User: The target is a NAT_SF domain containing protein from an uncultured Caudovirales phage.

Target sequence, possibly a single domain: MRLKKIFSFGNILDRETYEQLKDLDYTNPNFKGCGDEFQFNREWWVMLDQGEIVAYCGSIYSKGICIFNRAWVKKDYRGQGIQRRMIKTRLKAASTFCHIAITYTTLDNFPSANNLINCGFRLYLPEYSYGGHDKLYFQKLL

Starting nanobody, numbered sequentially along the chain: DVQLQESGGGLVQAGGSLRLSCAASGSLLGFSAVGWWRQAPGKEREFVARIVIGFGTKLADSVKGRFTISIDSAENTLALQMNRLKPEDTAVYYCFAFEGSLYWGQGTQVTVSS

Here is the predicted structure of the unmutated complex.
């Protein structure tokens, strides 16, 4: 199973998978919002298993900063290192265009927080809490 | 659309130097990132160097200490100074500029003979 970039900076790189993601946005709560976020300053990756989307993640690029804005792994595929692969893939892509990657998690999302720390993110206090004040904020210099 | 044009490629002996330039149709300082990638025959495109405007530079490990990236704001050109060239540096070199969209030049050939 490979993580495949399907959208990059306004360009649809895989039309079939892009349309599948948009359909799931409409019909599946785990995908809600993904179909609305294909804007010029974004990239999206998907993992397929026999034609089914089993993981996805996205990045937002703004003025030298990369924000990791979404990530999901299907329940039966968890515990296989897919979240770490998604973090590493986004870090590699972001390092060409950005000096820092940032993201946040809810206070109780321990698996995401651990994966971020294991990939070299560190906690910090942002000047502006862009995700709300009840969040853990992470950054990594690129 | 932004137009990028590379120049300065050519044939050089190992140990020599070349300076690549990239001219842009708009101000380079108006982008969030500018830089260089390269593609050797039969290989995928490879990161070489970039500047994140207002923040700093990054070079690939394979060229660190030998290559320098810079912007000449008066000439509005992005430069790649390549010193102590090796045959493995042989590639087509592409400049890029990024600001929401990613723009590429058409490339300039660099050939390093042994």
């Amino acid at each position: 199973m490979r993580l495949k970039k399907i959208f990059s900076f306004g360009n649809i790189l895989d039309r079939e998978t892009y349309e599948q993601l948009k359909d799931l946005d409409y019909t599946n709560p785990n995908f809600k919002g993904c179909g609305d976020e294909f804007q010029f300053n974004r990239e999206w990756w998907v993992m397929l298993d026999q034609g089914e989307i089993v993981a996805y993640c996205g990045s937002i690029y703004s003025k030298g900063i990369c924000i990791f804005n979404r990530a999901w792994v299907k329940k039966d595929y968890r515990g296989q290192g897919i979240q770490r692969r998604m973090i590493k893939t986004r870090l590699k892509a972001a390092s060409t265009f950005c000096h820092i990657a940032i993201t946040y998690t809810t206070l109780d999302n321990f698996p995401s927080a651990n994966n971020l720390i294991n990939c070299g993110f560190r906690l910090y206090l942002p000047e502006y809490s862009y995700g709300g004040h009840d969040k853990l904020y992470f950054q990594k210099l690129l | 659309d932004v137009q990028l044009q590379e120049s300065g490629g050519g044939l050089v002996q190992a140990g020599g130097s070349l300076r690549l330039s990239c001219a842009a149709s708009g101000s380079l300082l108006g982008f969030s990132a500018v830089g260089w990638w390269r593609q050797a025959p039969g290989k995928e495109r490879e990161f070489v160097a970039r500047i994140v405007i207002g923040f700093g530079t990054k070079l690939a490990d394979s060229v660190k200490g030998r290559f320098t990236i810079s912007i000449d704001s008066a000439e509005n050109t992005l430069a790649l100074q390549m010193n102590r060239l090796k045959p493995e540096d042989t590639a087509v070199y592409y400049c890029f500029a990024f600001e929401g969209s990613l723009y590429w030049g058409q490339g300039t050939q660099v050939t390093v003979s042994s």

Reply: All structures and binding effects discussed here are computed predictions, not measurements.

User: In the first trial, is the nanobody with F55I and G100S predicted to bind more strongly?

Reply: No, it appears to bind more weakly. In CDR2, I55 still rests against target H99, as F55 does. In CDR3, G100 grazes target F9, F40 and N41, while S100 grazes only F40 and N41. A flat ring may suit the histidine better than a branched chain, but either substitution could be responsible. The starting design stays.

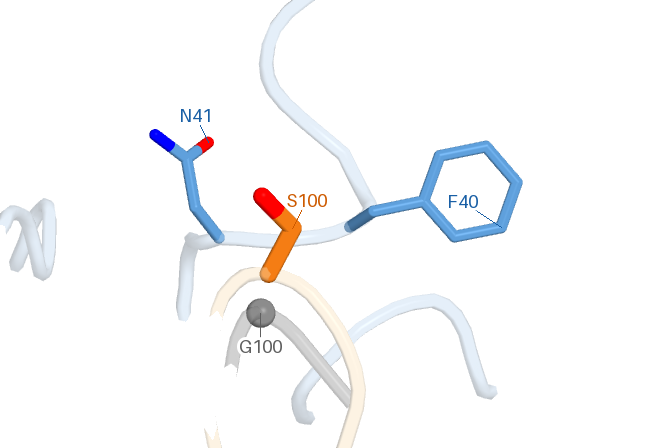
Binder G100S, with the old residue in gray, the new one in orange and target F40 and N41 in blue. The close-ups each come from a single predicted structure, whose polar contacts are dashed; the text goes by what most predictions agree on, which may be fewer bonds.

User: If we introduce F96S and S101D, should we expect an improvement?

Reply: No, expect a steep decline. In CDR3, F96 lies against target T96 and F97, and S101 brushes target F9. The variant has no reliably predicted placement on the target. Removing a large ring and adding a charge near an aromatic patch could both be costly.

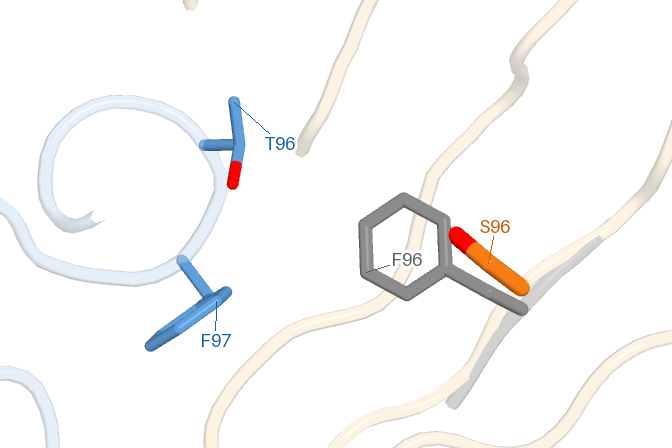
Binder F96S with target T96 and F97.

User: How does A33D with V52I compare with the best design so far?

Reply: It probably underperforms by a wide margin. A33 in CDR1 touches target F97, and V52 in CDR2 sits against target C98 and H99. No dependable bound structure emerges for the variant. Aspartate may be hard to bury beside a phenyl ring, and isoleucine may crowd the space that valine fills.

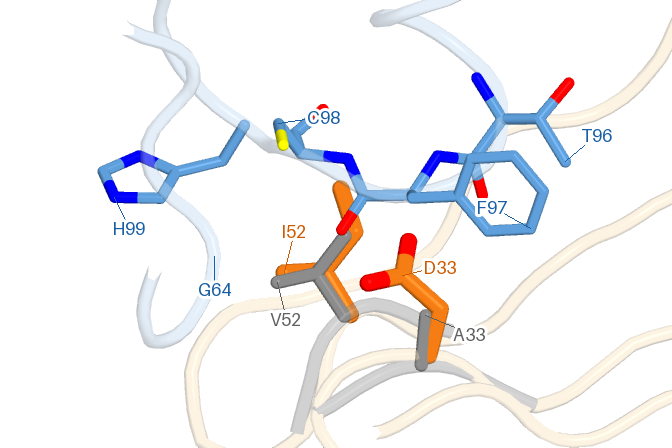
Binder A33D and V52I overlaid on the earlier pose, near target F97, C98 and H99.

User: Are G100S and L102G bad news for binding?

Reply: Yes, predicted binding suffers badly. L102 in CDR3 covers target F9 and F97, whereas glycine makes no lasting contact. S100 only skims target F9, and binder F96 loses its packing against target T96. Uncovering the two target rings is a likely cause, though the substitutions are not tested separately.

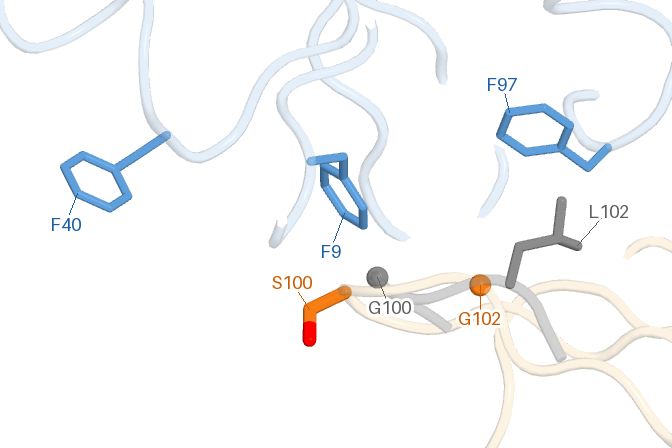
Binder L102G and G100S with target F9, F40 and F97.

User: Is binding worse or better with A33V and V52W?

Reply: Much worse, by prediction. Both enlarge side chains that already meet the target, A33 at target F97 and V52 at target C98 and H99. The variant's contacts are uncertain, but the added bulk, especially tryptophan's, may hold the two surfaces apart.

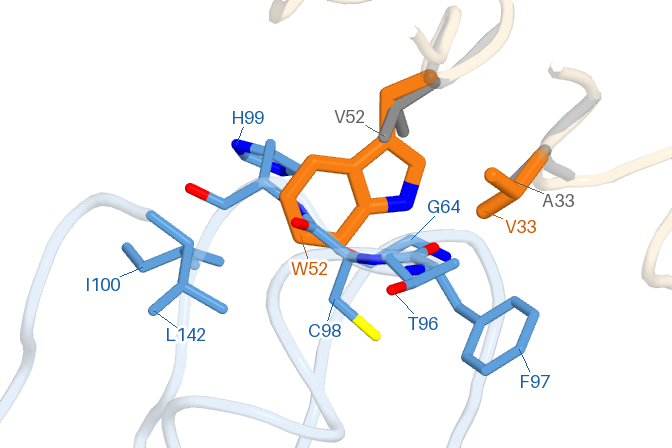
Binder A33V and V52W overlaid on the earlier pose, near target F97, C98 and H99.

User: Tell me whether F55Y with L102K binds better or worse than the best design so far.

Reply: Better, according to the prediction. Y55 keeps a ring against target H99. K102 lies against target F9 and F97 as leucine does, and adds a salt bridge to target E43. Lysine plausibly suits this spot because its hydrocarbon stem can cover rings while its charged tip reaches the acid. The gain comes despite the nearby positive charge of target K5 and the loss of binder F96's packing on target T96. Neither substitution can take sole credit, and both are carried forward.

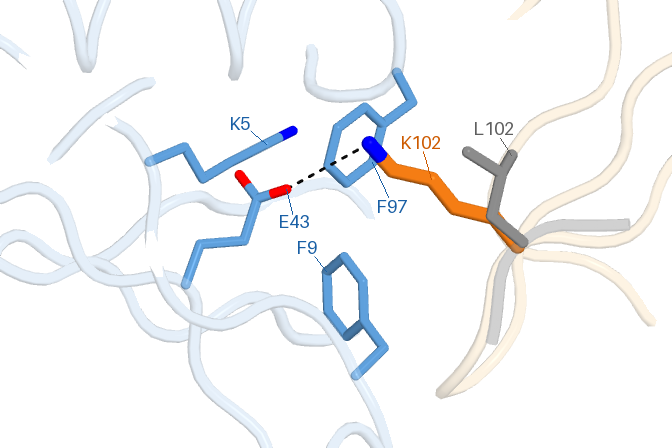
Binder L102K with target K5, F9, E43 and F97.

User: Is adding A33V and V52E predicted to strengthen binding?

Reply: No, binding appears far weaker, and the variant cannot be placed with any certainty. Valine again adds bulk where A33 meets target F97. Glutamate puts a charge where V52 makes nonpolar contact with target C98 and H99, and shedding the water around that charge may be expensive.

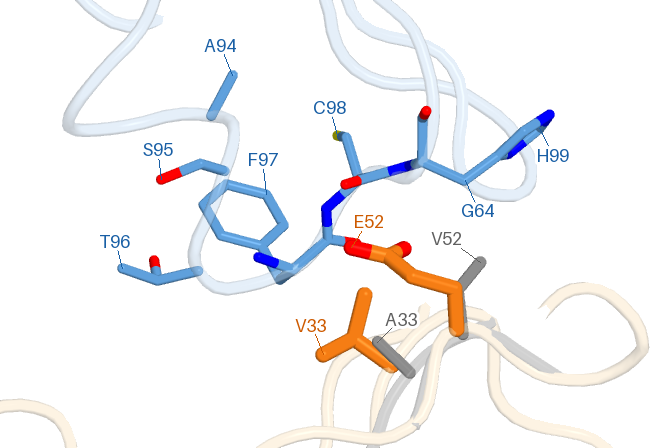
Binder A33V and V52E overlaid on the earlier pose, near target F97, C98 and H99.

User: Should we expect the binder to improve with F98I and G100N?

Reply: Yes, improvement is expected. In CDR3, F98 contacts target F9, Y61 and F97, and the smaller I98 keeps F9 and F97. Where G100 only brushes target F9, N100 settles against target F40. Binder F96 also loosens from target F97. The new contact at position 100 may outweigh these losses, or isoleucine may fit the patch more comfortably. Both substitutions join F55Y and L102K in the best design so far.

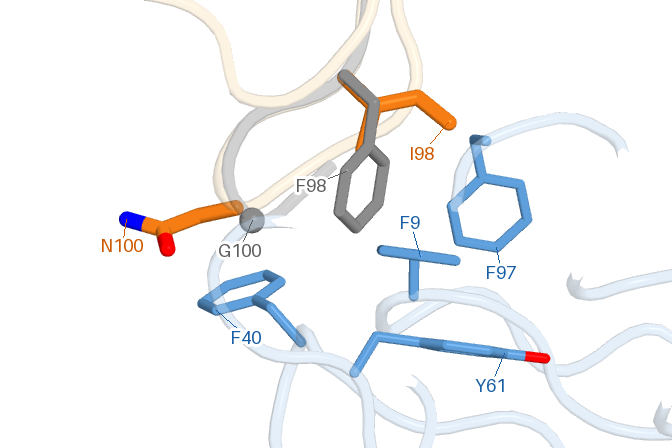
Binder F98I and G100N with target F9, F40, Y61 and F97.

User: Evaluate V52I with I98F against the best design so far.

Reply: It probably falls far short. V52 contacts target C98 and H99, and I98 contacts target F9 and F97, but their replacements yield no trustworthy arrangement. Earlier designs accommodate phenylalanine at 98, and both trials containing V52I fare very poorly. That suggests little spare room at 52, without proving it.

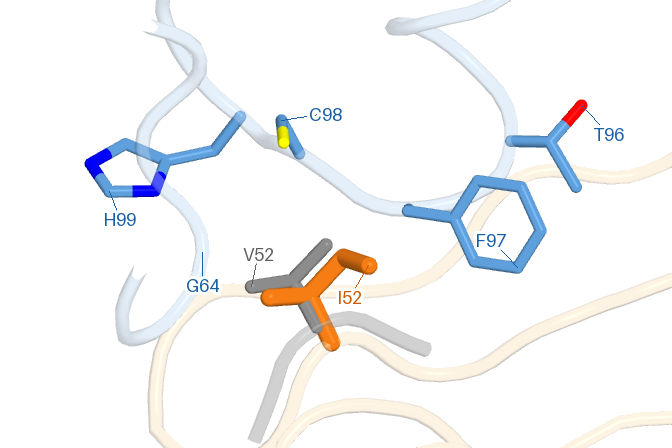
Binder V52I with target G64, T96, F97, C98 and H99.

User: Do S32T and F96Q spell trouble for binding?

Reply: Yes, predicted binding drops sharply. S32 in CDR1 rests against target K63, while F96 now only grazes target T96 and F97. The variant's position is unresolved, and those modest contacts do not readily explain so large a drop. Threonine's extra methyl might crowd the site, or the ring at 96 might help support CDR3.

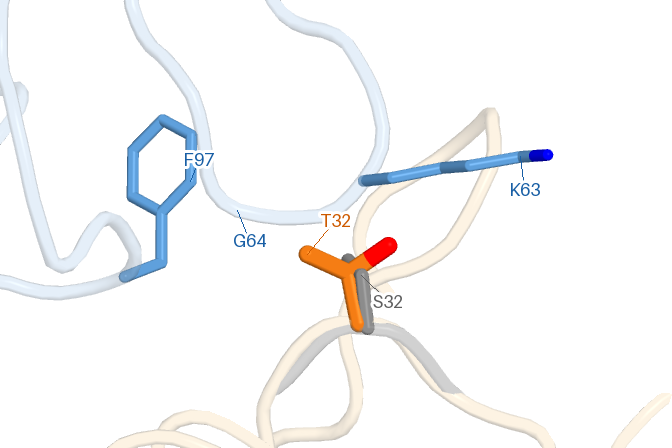
Binder S32T overlaid on the earlier pose, near target K63, G64 and F97.

User: Does binding get worse or better with N100S and S101Y?

Reply: Worse, in the prediction. S100 keeps the contact that N100 makes with target F40. Y101 also presses against F40, whereas S101 only skims target F9 and F40. The contacts do not explain the decline, so a larger side chain touching the target is no guarantee of a gain.

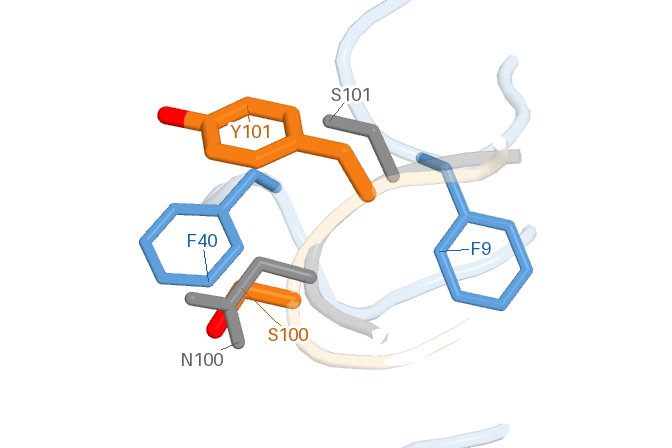
Binder N100S and S101Y with target F9 and F40.

User: Do S32G and R50N leave binding better or worse than in the best design so far?

Reply: Far worse, as modelled. R50 in CDR2 hydrogen-bonds to the backbone of target S95 and C98 and lies along target T96. The shorter N50 bonds only to the T96 backbone. G32 merely brushes target K63 and G64, giving up serine's closer contact with K63.

The interface also shifts. Binder W37 loses target T96, and I98 trades target F9 for Y61. Binder K58 gains a hydrogen bond to the target S95 backbone, and F96 regains target F97. These gains apparently fail to compensate, and arginine's long reach is plausibly an important part of what is lost.

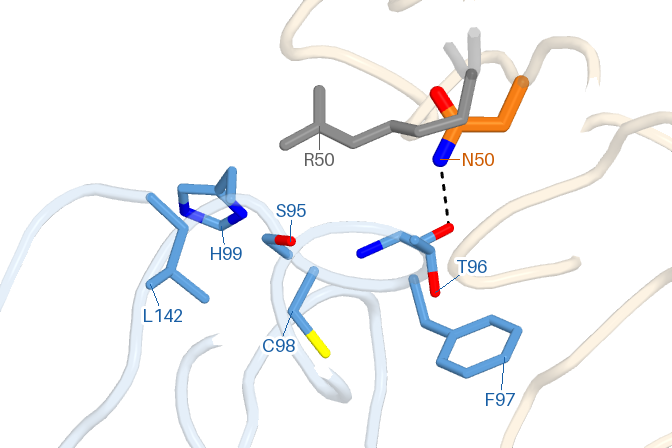
Binder R50N with target S95, T96, C98 and their neighbors.

User: Is the variant with Y55G and N100S predicted to bind more strongly?

Reply: No, it appears to bind much more weakly, with no clear docking position. Glycine removes the ring that meets target H99 and may loosen CDR2, while serine shortens the side chain at target F40. The earlier variant with N100S declines less, which casts suspicion on Y55G without isolating it.

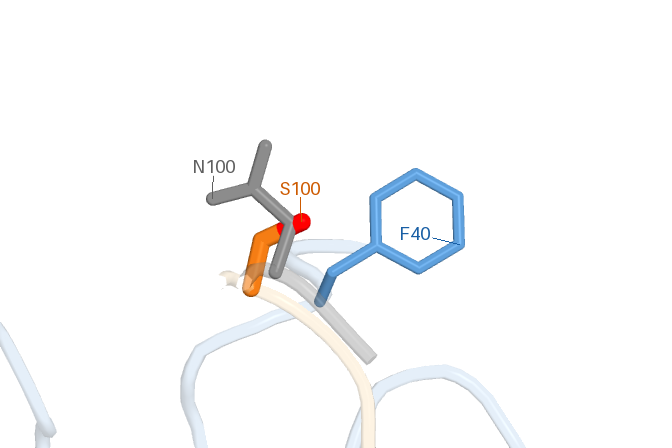
Binder N100S overlaid on the earlier pose, beside target F40.

User: If we introduce A33Y and K102L, should the binder improve?

Reply: No, expect a large decline. The new contacts cannot be established, but leucine cannot form K102's salt bridge with target E43. Leucine does cover target F9 and F97 in the starting design, however, so the bigger problem may be forcing tyrosine into alanine's small space against target F97.

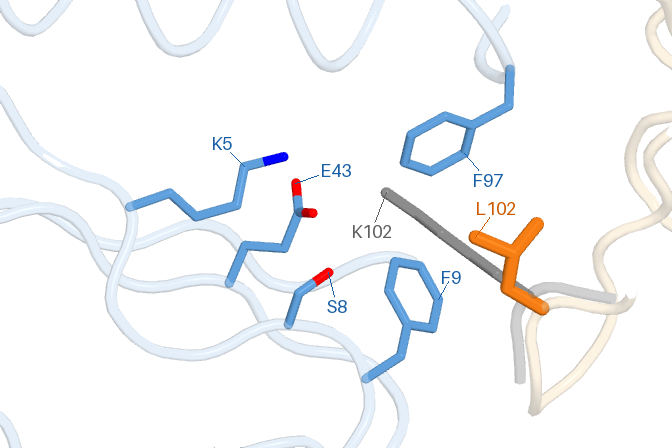
Binder K102L overlaid on the earlier pose, near target K5, F9, E43 and F97.

User: How does R50H with I98L measure up to the best design so far?

Reply: It probably does far worse, and no convincing complex is predicted. Histidine is shorter than arginine and mostly uncharged, so it is unlikely to bridge the backbone of target S95 and C98. Leucine keeps I98's hydrophobic character but branches differently, which could alter the fit at target F9 and F97.

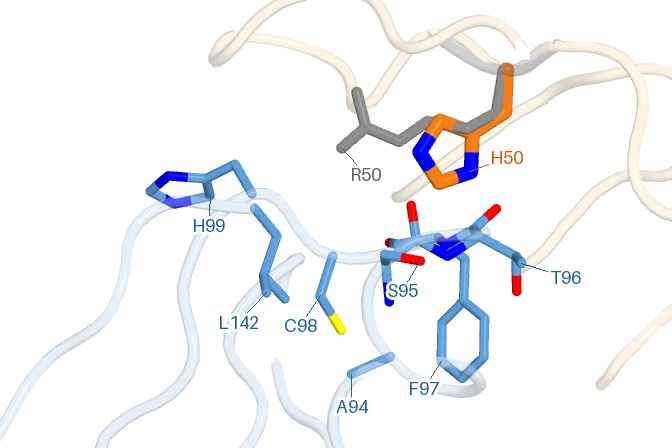
Binder R50H overlaid on the earlier pose, near target S95, T96 and C98.

User: Frankly, is V52L with K102G bad news?

Reply: Yes, binding is expected to suffer heavily. How this variant would sit is unclear. Leucine is another enlargement where V52 meets target C98 and H99. Glycine removes both K102's cover over target F9 and F97 and its charge pairing with target E43. Either could account for the drop.

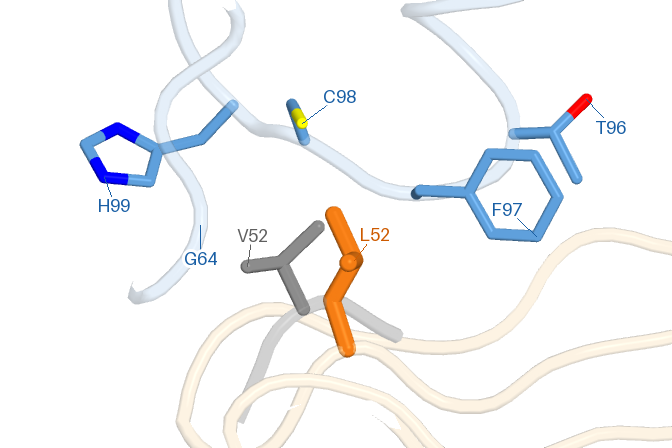
Binder V52L with target G64, T96, F97, C98 and H99.

User: Is binding worse or better with Y55L and F96Y?

Reply: Much worse, by prediction, with no well-defined binding mode. Leucine replaces the ring against target H99, and every nonaromatic residue tried at 55 accompanies a decline. F96Y adds a hydroxyl to a ring that only lightly touches target T96 and F97, and its share of the effect is unknown.

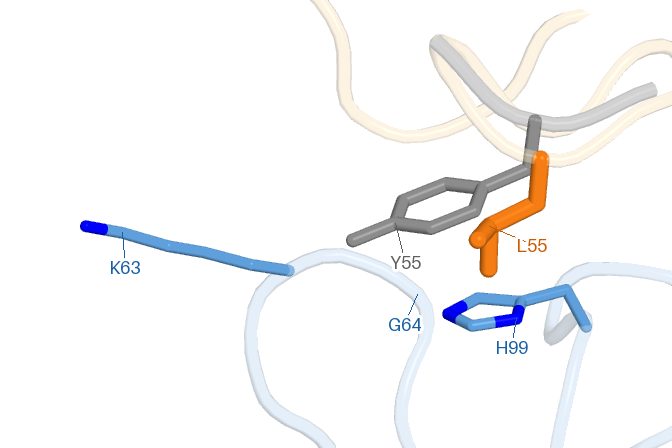
Binder Y55L overlaid on the earlier pose, near target K63, G64 and H99.

User: Tell me whether R50F with S101P does better or worse than the best design so far.

Reply: Computed binding is far worse, and the variant lacks a credible placement. A phenylalanine side chain cannot donate R50's hydrogen bonds to the backbone of target S95 and C98. S101 only grazes target F9 and F40, but proline could bend CDR3 and displace its neighbors N100 and K102.

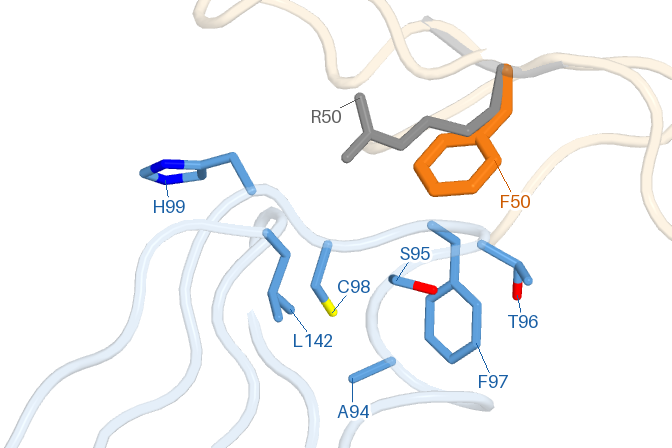
Binder R50F overlaid on the earlier pose, near target S95, T96 and C98.

User: Which design is best overall?

Reply: The one carrying F55Y, F98I, G100N and L102K. It is predicted to bind far better than the start, with moderate confidence in its modelled interface.

Final sequence: DVQLQESGGGLVQAGGSLRLSCAASGSLLGFSAVGWWRQAPGKEREFVARIVIGYGTKLADSVKGRFTISIDSAENTLALQMNRLKPEDTAVYYCFAIENSKYWGQGTQVTVSS

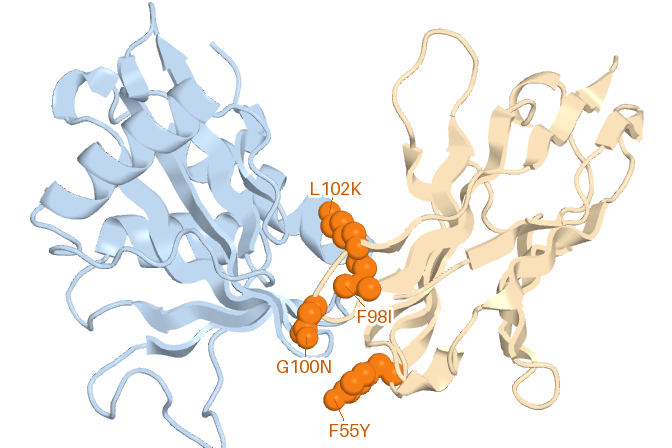
The whole final complex, with the target pale blue, the binder pale orange and the F55Y, F98I, G100N and L102K side chains as orange spheres.

User: What does this target want from a binder?

Reply: The predictions favor a close fit along target S95 to H99. That means a long hydrogen-bond donor, R50, for the target backbone, a small A33 at target F97, a compact V52 at target C98 and H99, and an aromatic residue at binder position 55 against H99. Framework W37 and F47 support this at target T96, while binder K58 meets target S95 and binder S32 meets target K63.

In CDR3, they favor covering the target's aromatic patch, with hydrophobic I98 on target F9 and F97, N100 against target F40, and K102 combining contact with F9 and F97 and a salt bridge to target E43.

They disfavor larger or acidic side chains at binder positions 33 and 52, replacing R50 or F96, losing the ring at 55, and glycine at 102. Variants that alter S32 or S101 also fare poorly. Because every trial pairs two substitutions, each single-position preference remains an inference.